User: The target is a hydratase with this sequence: MRAFSIALALNACLAATAAHAACPDAAAISGFVADWEAKRPAKALPVANPQDAACARGKLVAELQGKLGKIVGYKAGLTAKAVQERFKADSPVSGVLFEKMILNDGAKLPAAYGARPVWEADMLLVVKDEGINAAKTPEEALRHLSGMRPFIELPDLALAPSETLDGVQLLAINVAARFGVAGAEVPLKADAATLALLAETKIVATDGGGAVLAEGTGATTLGNPLNAVVWLVQDLAKAGRKLAPGDLISVGSFSPLTPPKPGQQVTVRYEGFAGTPKVSVQFE

The starting minibinder is: GKEKREKVARKFAKKKKKKGKTDDVEAETEWLAFLLEVYFLTNGLDDDDPEFDEDKLFDLLKELLGE

Predicted starting complex, target first:
């Protein structure tokens, strides 16, 4: 009966090759979370495509939700074409923001808050109502936003530098979300002037002595931050998800990825908005 | 370009090792080269521009790391 054994071996080989593409298992996800909590540089998750990466993110989010509280919003990453190309991506990627990630203006935290911590000047847009989920244009999205909050995002790139961090990996690790410091909400009017302001605002980061650390404009994010919102609505809908009133949308970076420095203060200001809203973080 | 960023990053990483601030020069080199690359992408700068010689890139790393 050696013929049966040979036929079974051939079928097993074919089945093994067909089954190699998969979402990471619970052990791989828990191993990443353990490194993440310990601030240890992690190995890349075993994902090869955006579908498996999104599945991995889903499992990661489920595990983090028990530790970090409820979902309060989302972030868009890779929100510039040149950055997408460098990360071998053809679109932005989205991540989930938990309530314990969002810190109050003036927050103090260790410069070493993660394995590979960086800060970014960003912006939160606040959802007013569920009409946002039907928005297909910046103008339509603006009608369903209540305000803007100044935001310093504090990602943790997490992966060891020897690991490839491309768009697939970034998606899998929840777009490196870890912390962010949010300022007070500034109301938005749903008019053409506000639409233009969101793209034209000059965003300036300074240290405690007033030295400029970085500058950008709202246009850095896909030409207008509202384009990140429109994209996010469509991305969430693919997963059967919707934005809810009060949800926070981090629209992407206006500054380089910059390691925090012990003792450094960073303040980000949004020029063009009345009163020049700002937000600060103090690194220890 | 890429070779210049990596050369400067390695020089910086070796300096950090001498100061006891890293045990792994290769990993630090990759990290610092990555930070430089993203800096140029984010600011729309060309790192092949002659203005960005090795001394300027080294000074940029010092500024980014707060040294």
């Amino acid at each position: 009966m050696r013929a049966f054994s040979i036929a079974l071996a051939l079928n097993a080989c074919l089945a093994a090759t067909a089954a190699h593409a998969a979402c990471p298992d619970a052990a791989a996800i828990s191993g990443f979370v353990a490194d993440w909590e310990a601030k240890r540089p992690a190995k890349a998750l075993p994902v090869a495509n955006p579908q498996d990466a999104a599945c991995a993110r889903g499992k990661l989010v489920a595990e983090l939700q028990g530790k970090l509280g409820k979902i309060v919003g989302y972030k868009a990453g890779l929100t510039a074409k040149a950055v997408q190309e460098r990360f071998k991506a053809d679109s932005p990627v989205s991540g989930v923001l938990f309530e314990k990630m969002i810190l109050n203006d003036g927050a103090k935290l260790p410069a070493a808050y993660g394995a590979r911590p960086v800060w970014e000047a960003d912006m939160l847009l606040v959802v007013k109502d569920e009409g946002i989920n039907a928005a297909k244009t910046p103008e339509e999205a603006l009608r369903h936003l209540s305000g803007m909050r100044p935001f310093i995002e504090l990602p943790d790139l997490a992966l060891a530098p020897s690991e490839t961090l491309d768009g697939v990996q970034l998606l899998a690790i929840n777009v490196a979300a870890r912390f962010g410091v949010a300022g007070a909400e500034v109301p938005l009017k749903a008019d053409a002037a506000t639409l233009a302001l969101l793209a034209e605002t000059k965003i300036v980061a300074t240290d405690g002595g007033g030295a400029v650390l970085a500058e950008g404009t709202g246009a850095t994010t896909l030409g207008n931050p509202l384009n990140a919102v429109v994209w996010l609505v469509q991305d969430l809908a693919k997963a059967g998800r919707k934005l809810a009133p009060g949800d926070l949308i981090s629209v992407g970076s206006f500054s380089p990825l910059t390691p925090p420095k012990p003792g450094q203060q960073v303040t980000v200001r949004y020029e063009g908005f009345a009163g020049t809203p700002k937000v600060s973080v103090q690194f220890e | 370009g890429k070779e210049k960023r990596e050369k400067v990053a390695r020089k910086f990483a070796k300096k950090k090792k001498k100061k006891g601030k890293t045990d792994d020069v290769e990993a630090e080199t990759e990290w610092l080269a990555f930070l430089l690359e993203v800096y140029f992408l984010t600011n729309g700068l060309d790192d092949d521009d002659p203005e960005f010689d090795e001394d300027k890139l080294f000074d940029l790393l010092k500024e980014l790391l707060g040294e």

Where do they meet?

Advisor: Mainly along the binder's second helix. Its Trp31, Phe34 and Val38 lie against a largely nonpolar target surface that includes Phe87, Val118, Leu157 and Leu257. Farther along, the binder's Glu37 and Leu41 meet the target's Arg86, while Thr42 rests on the target loop carrying Ser255 and Pro256. All structures and outcomes here are model predictions, untested by experiment.

User: Tell me plainly whether aspartate in place of the binder's Glu37 helps or harms binding.

Advisor: Neither, really, in the prediction. Glu37 packs against the target's Arg86 and forms a salt bridge with it. The shorter aspartate loses the packing but keeps the bridge, which suggests that the charge pairing matters more. The binder's Glu30 also loses a hydrogen bond to the backbone of the target's Ser162. The starting design remains the running best.

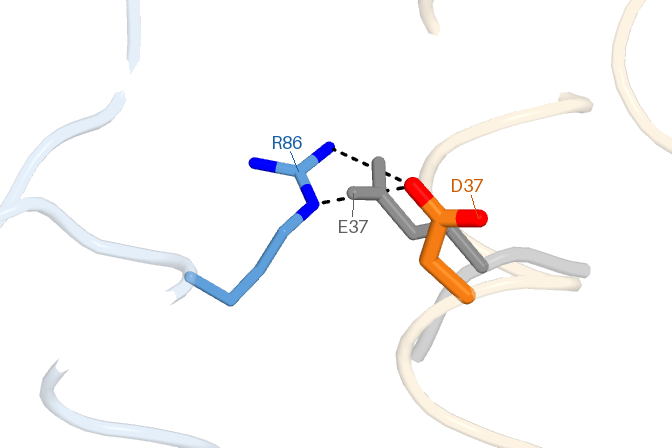
Aspartate in place of Glu37 beside Arg86, with the old side chain gray, the new one orange and target residues blue. Only one of the repeated predictions is pictured each time, with dashes for its possible hydrogen bonds; the text goes by what most predictions agree on, which may be fewer bonds.

User: Does methionine in place of Ala27 enhance binding?

Advisor: No, predicted binding is essentially unaltered. Ala27, in the second helix, only grazes the target's Pro161. Methionine reaches both Ala160 and Pro161, but the added contact brings no clear benefit, so alanine stays.

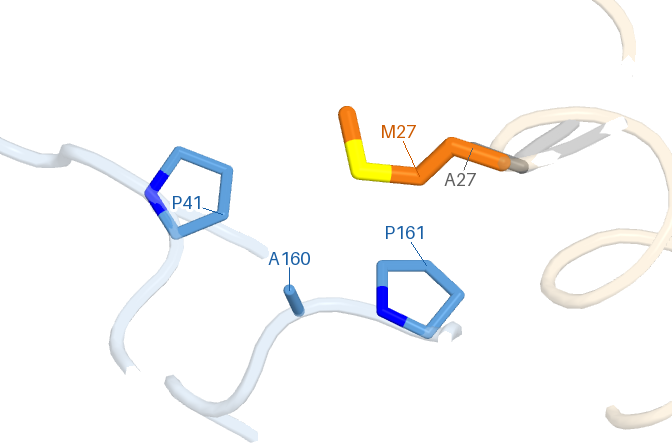
Methionine in place of Ala27, with the target's Pro41, Ala160 and Pro161.

User: Which direction does affinity move with isoleucine in place of Leu41 and glutamate in place of Lys62?

Advisor: Upward, by prediction. Leu41 touches only the target's Arg86, whereas isoleucine also meets Ala82 and Val83, nonpolar neighbors on the same target helix. Position 62, in the binder's third helix, has no lasting target contact with either side chain. Better packing is a plausible explanation, but the mutations arrive together, so neither can take the credit. Both enter the running best.

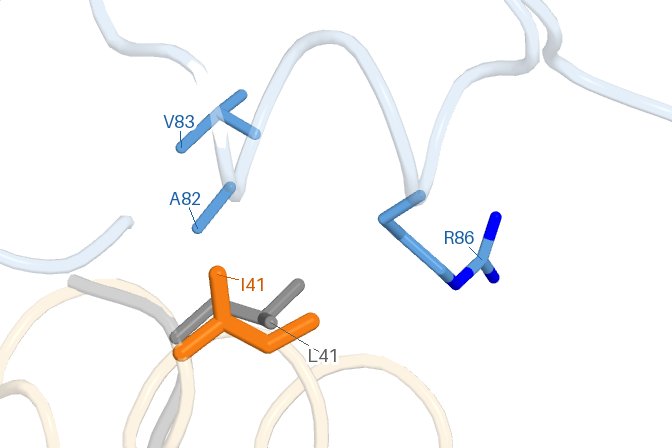
Isoleucine in place of Leu41, with the target's Ala82, Val83 and Arg86.

User: What would you expect from tryptophan in place of Ile41 together with valine in place of Leu64?

Advisor: Probably much weaker binding. Ile41 fits against the target's Ala82, Val83 and Arg86, while Leu64, in the third helix, brushes Thr258, Pro259 and Lys261. The variant has no reliably predicted placement, so its contacts are unknown. Tryptophan may be too bulky there, though the valine could contribute. Neither is kept.

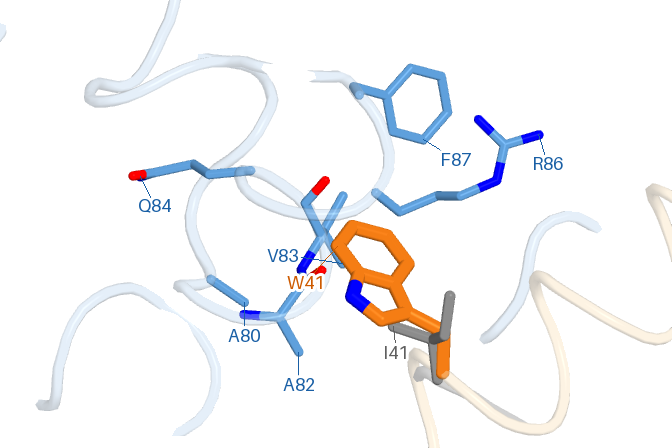
Tryptophan in place of Ile41, with the variant laid onto the earlier pose near the target's Ala82, Val83, Arg86 and Phe87.

User: True or false: with leucine in place of Glu37, the binder holds less tightly than the running best.

Advisor: True, far less tightly in the prediction. The model no longer settles on a dependable pose. Leucine cannot form the salt bridge with the target's Arg86, and since aspartate is tolerated, the missing negative charge is the likely cause. Glu37 stays.

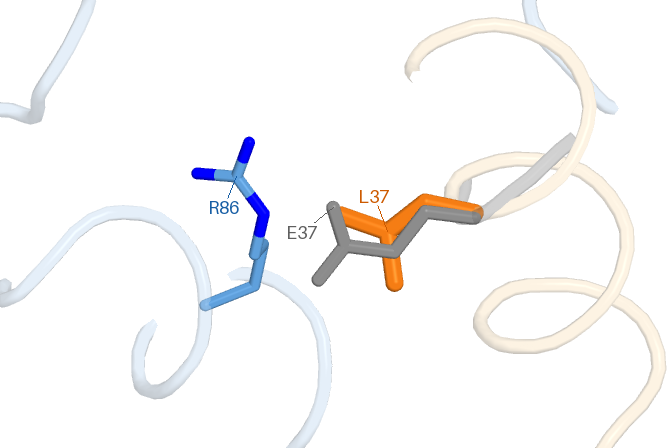
Leucine in place of Glu37, with the variant laid onto the earlier pose beside the target's Arg86.

User: Does glutamine in place of Leu35, with serine in place of Leu64, compromise recognition of the target?

Advisor: Yes, predicted recognition suffers badly. The binder adopts a different pose. Glutamine still touches the target's Pro259, as Leu35 does from the second helix, but serine loses Leu64's light contacts. A polar amide may be a poorer partner for the proline ring, although this pair cannot show which mutation is responsible. Both are dropped.

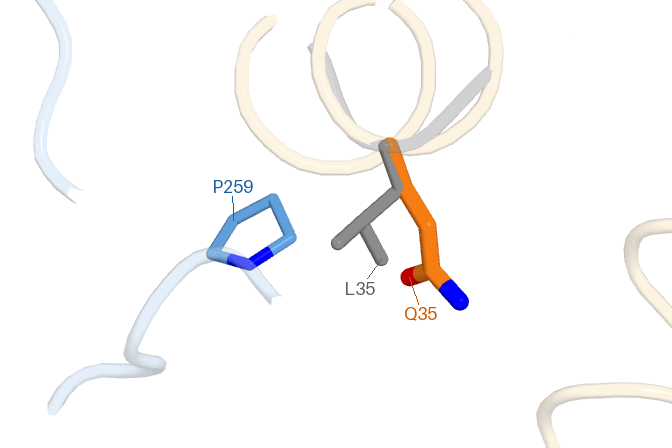
Glutamine in place of Leu35 near the target's Pro259, with the old binder laid onto the new pose.

User: Does glutamate in place of Ile41 help or harm?

Advisor: It harms predicted binding greatly. Isoleucine's fit against the target's Ala82, Val83 and Arg86 gives way to an uncertain pose. Although arginine could offer a charge partner, the result suggests that this spot favors nonpolar packing, and covering a carboxylate would cost it contact with water. Ile41 stays.

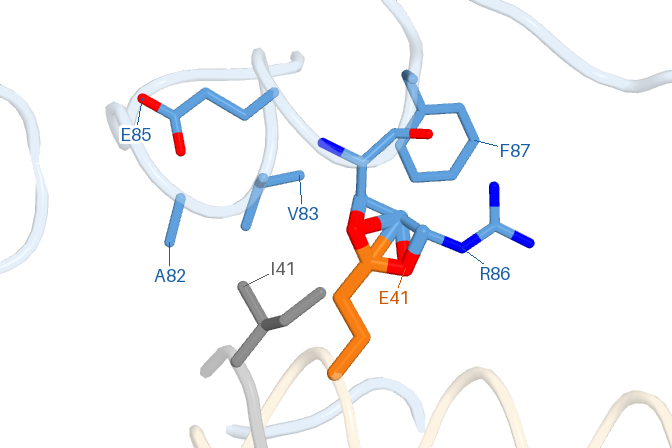
Glutamate in place of Ile41, with the target's Ala82, Val83, Glu85, Arg86 and Phe87.

User: Does methionine in place of Thr42 enhance binding?

Advisor: Yes, it enhances predicted binding. Threonine rests on the target's Ser255 and Pro256. Methionine keeps both contacts and extends to Ser253, so its longer, flexible side chain probably fills space along this loop that threonine leaves open. Met42 joins the running best.

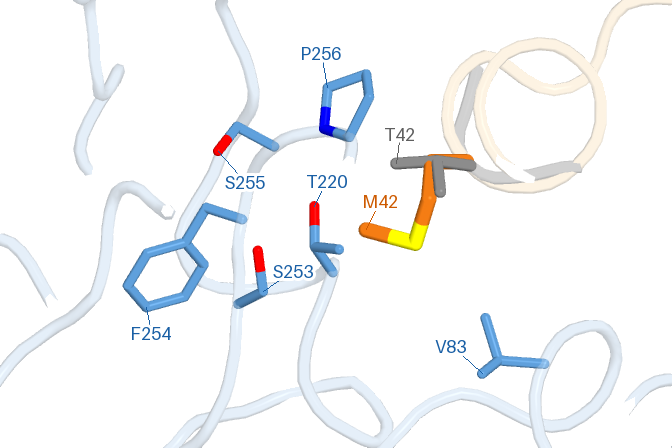
Methionine in place of Thr42, with the target's Val83, Thr220 and Ser253 through Pro256.

User: Which way does affinity move with lysine in place of Leu64?

Advisor: Upward, in the model. Leucine only skims the target's Thr258, Pro259 and Lys261. Lysine instead hydrogen-bonds to the backbone of Val212 and Leu213, plausibly because it is long enough to bring an amino group to their carbonyl oxygens.

Other contacts shift too. The binder's Met42 gains the target's Val83, its Glu62 gains a backbone hydrogen bond with Lys261, and its Leu65 moves from Pro259 to Thr258. These may share in the improvement. Lys64 is carried forward.

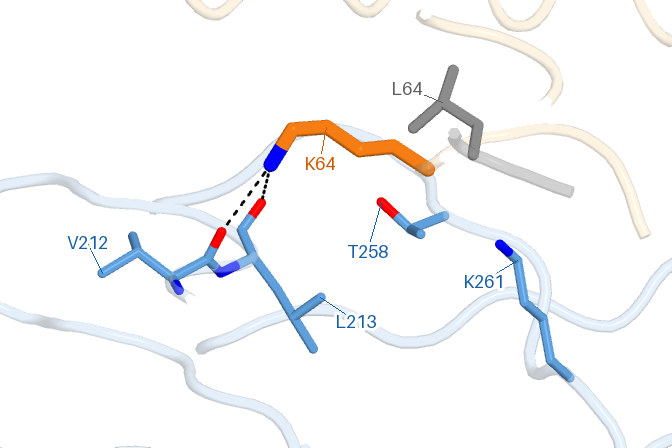
Lysine in place of Leu64, with the target's Val212, Leu213, Thr258 and Lys261.

User: What would you expect aspartate in place of Glu67 to do to binding strength?

Advisor: Probably nothing. Glu67, the binder's last residue, lies against the target's Pro262. The shorter aspartate has no persistent contact, which suggests that this touch contributes little. The running best is unchanged.

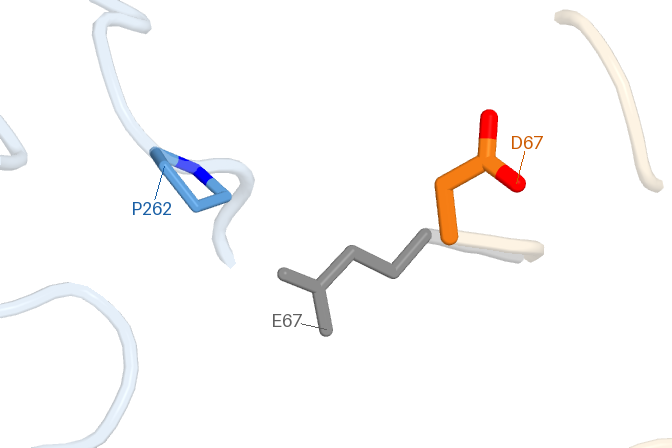
Aspartate in place of Glu67, with the target's Pro262.

User: True or false: leucine in place of Phe34 makes binding less tight than in the running best.

Advisor: False; predicted binding is roughly equal. Phe34 sits in the middle of the interface against the target's Arg86, Phe87, Leu157 and Leu257, while leucine merely grazes the first two. However, the binder's Val38 now reaches the target's Phe87, and Met42 reaches Phe254, which may compensate. Phe34 is retained.

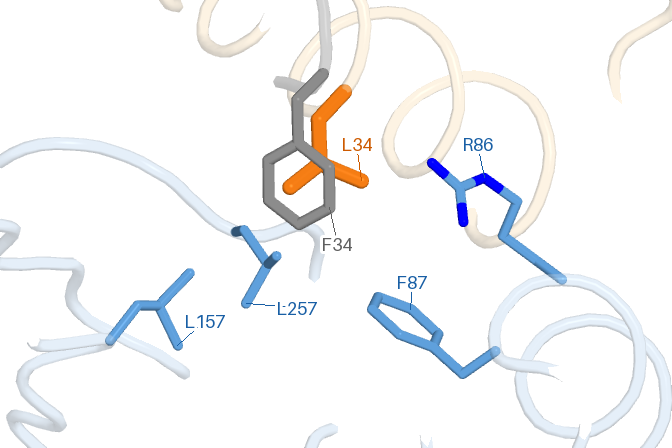
Leucine in place of Phe34, with the target's Arg86, Phe87, Leu157 and Leu257.

User: Does isoleucine in place of Leu57 compromise recognition?

Advisor: No, predicted recognition is unaffected. Neither side chain at this third-helix position stays in contact with the target, and the two are alike in size and chemistry. Leu57 stays.

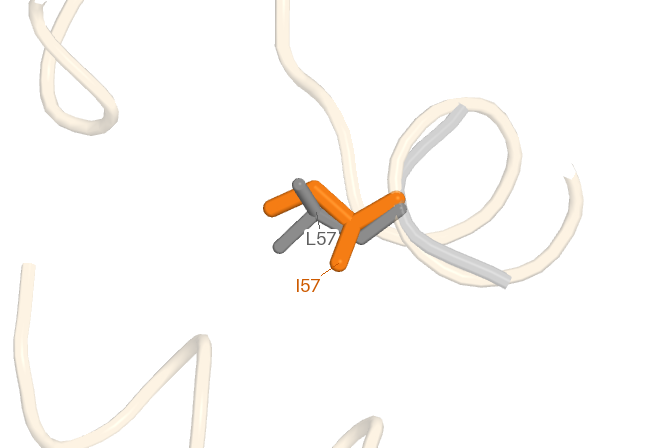
Isoleucine in place of Leu57, with no target residue close enough to be drawn.

User: Tell me plainly whether arginine in place of Glu67 helps or harms.

Advisor: Neither, as modelled. Arginine trades contact with the target's Pro262 for packing against Pro259 and a hydrogen bond to the backbone of Pro260. Since both this charge reversal and aspartate make little difference, the binder's tip seems permissive. Glu67 remains.

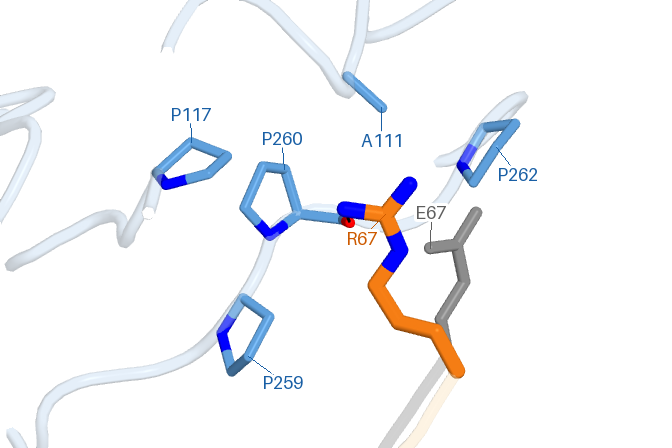
Arginine in place of Glu67, with the target's Pro259, Pro260 and Pro262 among the residues drawn.

User: Does leucine in place of both Phe34 and Ile41 enhance binding?

Advisor: No, computed binding is about the same. Leu34 again gives up most of phenylalanine's contacts, but Leu41 now meets the target's Ala82, Val83 and Arg86, just as isoleucine does. That reach is therefore not unique to isoleucine.

Elsewhere, the binder's Val38 gains the target's Phe87, and Met42 gains Ala80 and Phe254 while losing Ser253. The binder's Glu30 stops packing against Pro161, and Lys64 loses its bond to Val212. The gains and losses may offset each other. Neither mutation is kept.

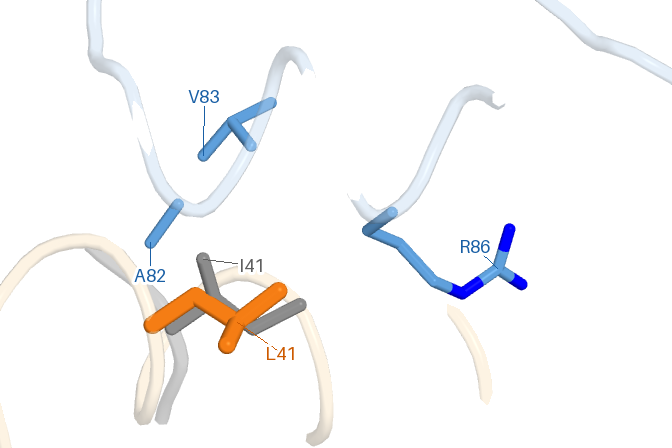
Leucine in place of Ile41, with the target's Ala82, Val83 and Arg86.

User: Which design is best overall?

Advisor: The one carrying Ile41, Met42, Glu62 and Lys64, which has a confidently modelled interface and is predicted to bind far better than the start: GKEKREKVARKFAKKKKKKGKTDDVEAETEWLAFLLEVYFIMNGLDDDDPEFDEDKLFDLLEEKLGE

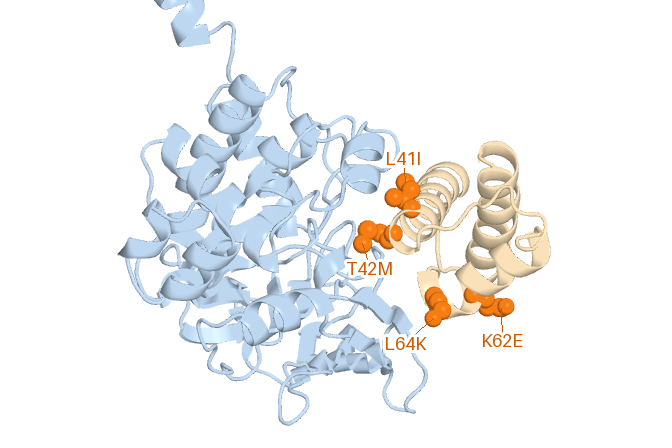
The whole final complex, with the target pale blue, the binder pale orange and side chains that differ from the start as orange spheres.

User: What does this target want from a binder?

Advisor: The predictions favor a largely nonpolar helix face supported by polar contacts. The binder's Trp31, Phe34, Leu35, Val38 and Tyr39 cover the target surface around Leu157, Leu257 and the nearby prolines. Leucine is tolerated at 34, while positions 31, 38 and 39 are never varied.

The target's Arg86 favors an acidic partner at binder position 37, either glutamate or aspartate. Position 41 suits a medium-sized nonpolar side chain, isoleucine or leucine, against Ala82 and Val83. Methionine at 42 reaches along the Ser253 loop, and lysine at 64 bonds to the backbone of Val212 and Leu213. The substitutions tried at binder positions 27, 57 and 67 change little.

The predictions argue against leucine at 37 and glutamate at 41. They also disfavor tryptophan at 41 paired with valine at 64, and glutamine at 35 paired with serine at 64, though the blame within each pair is unresolved.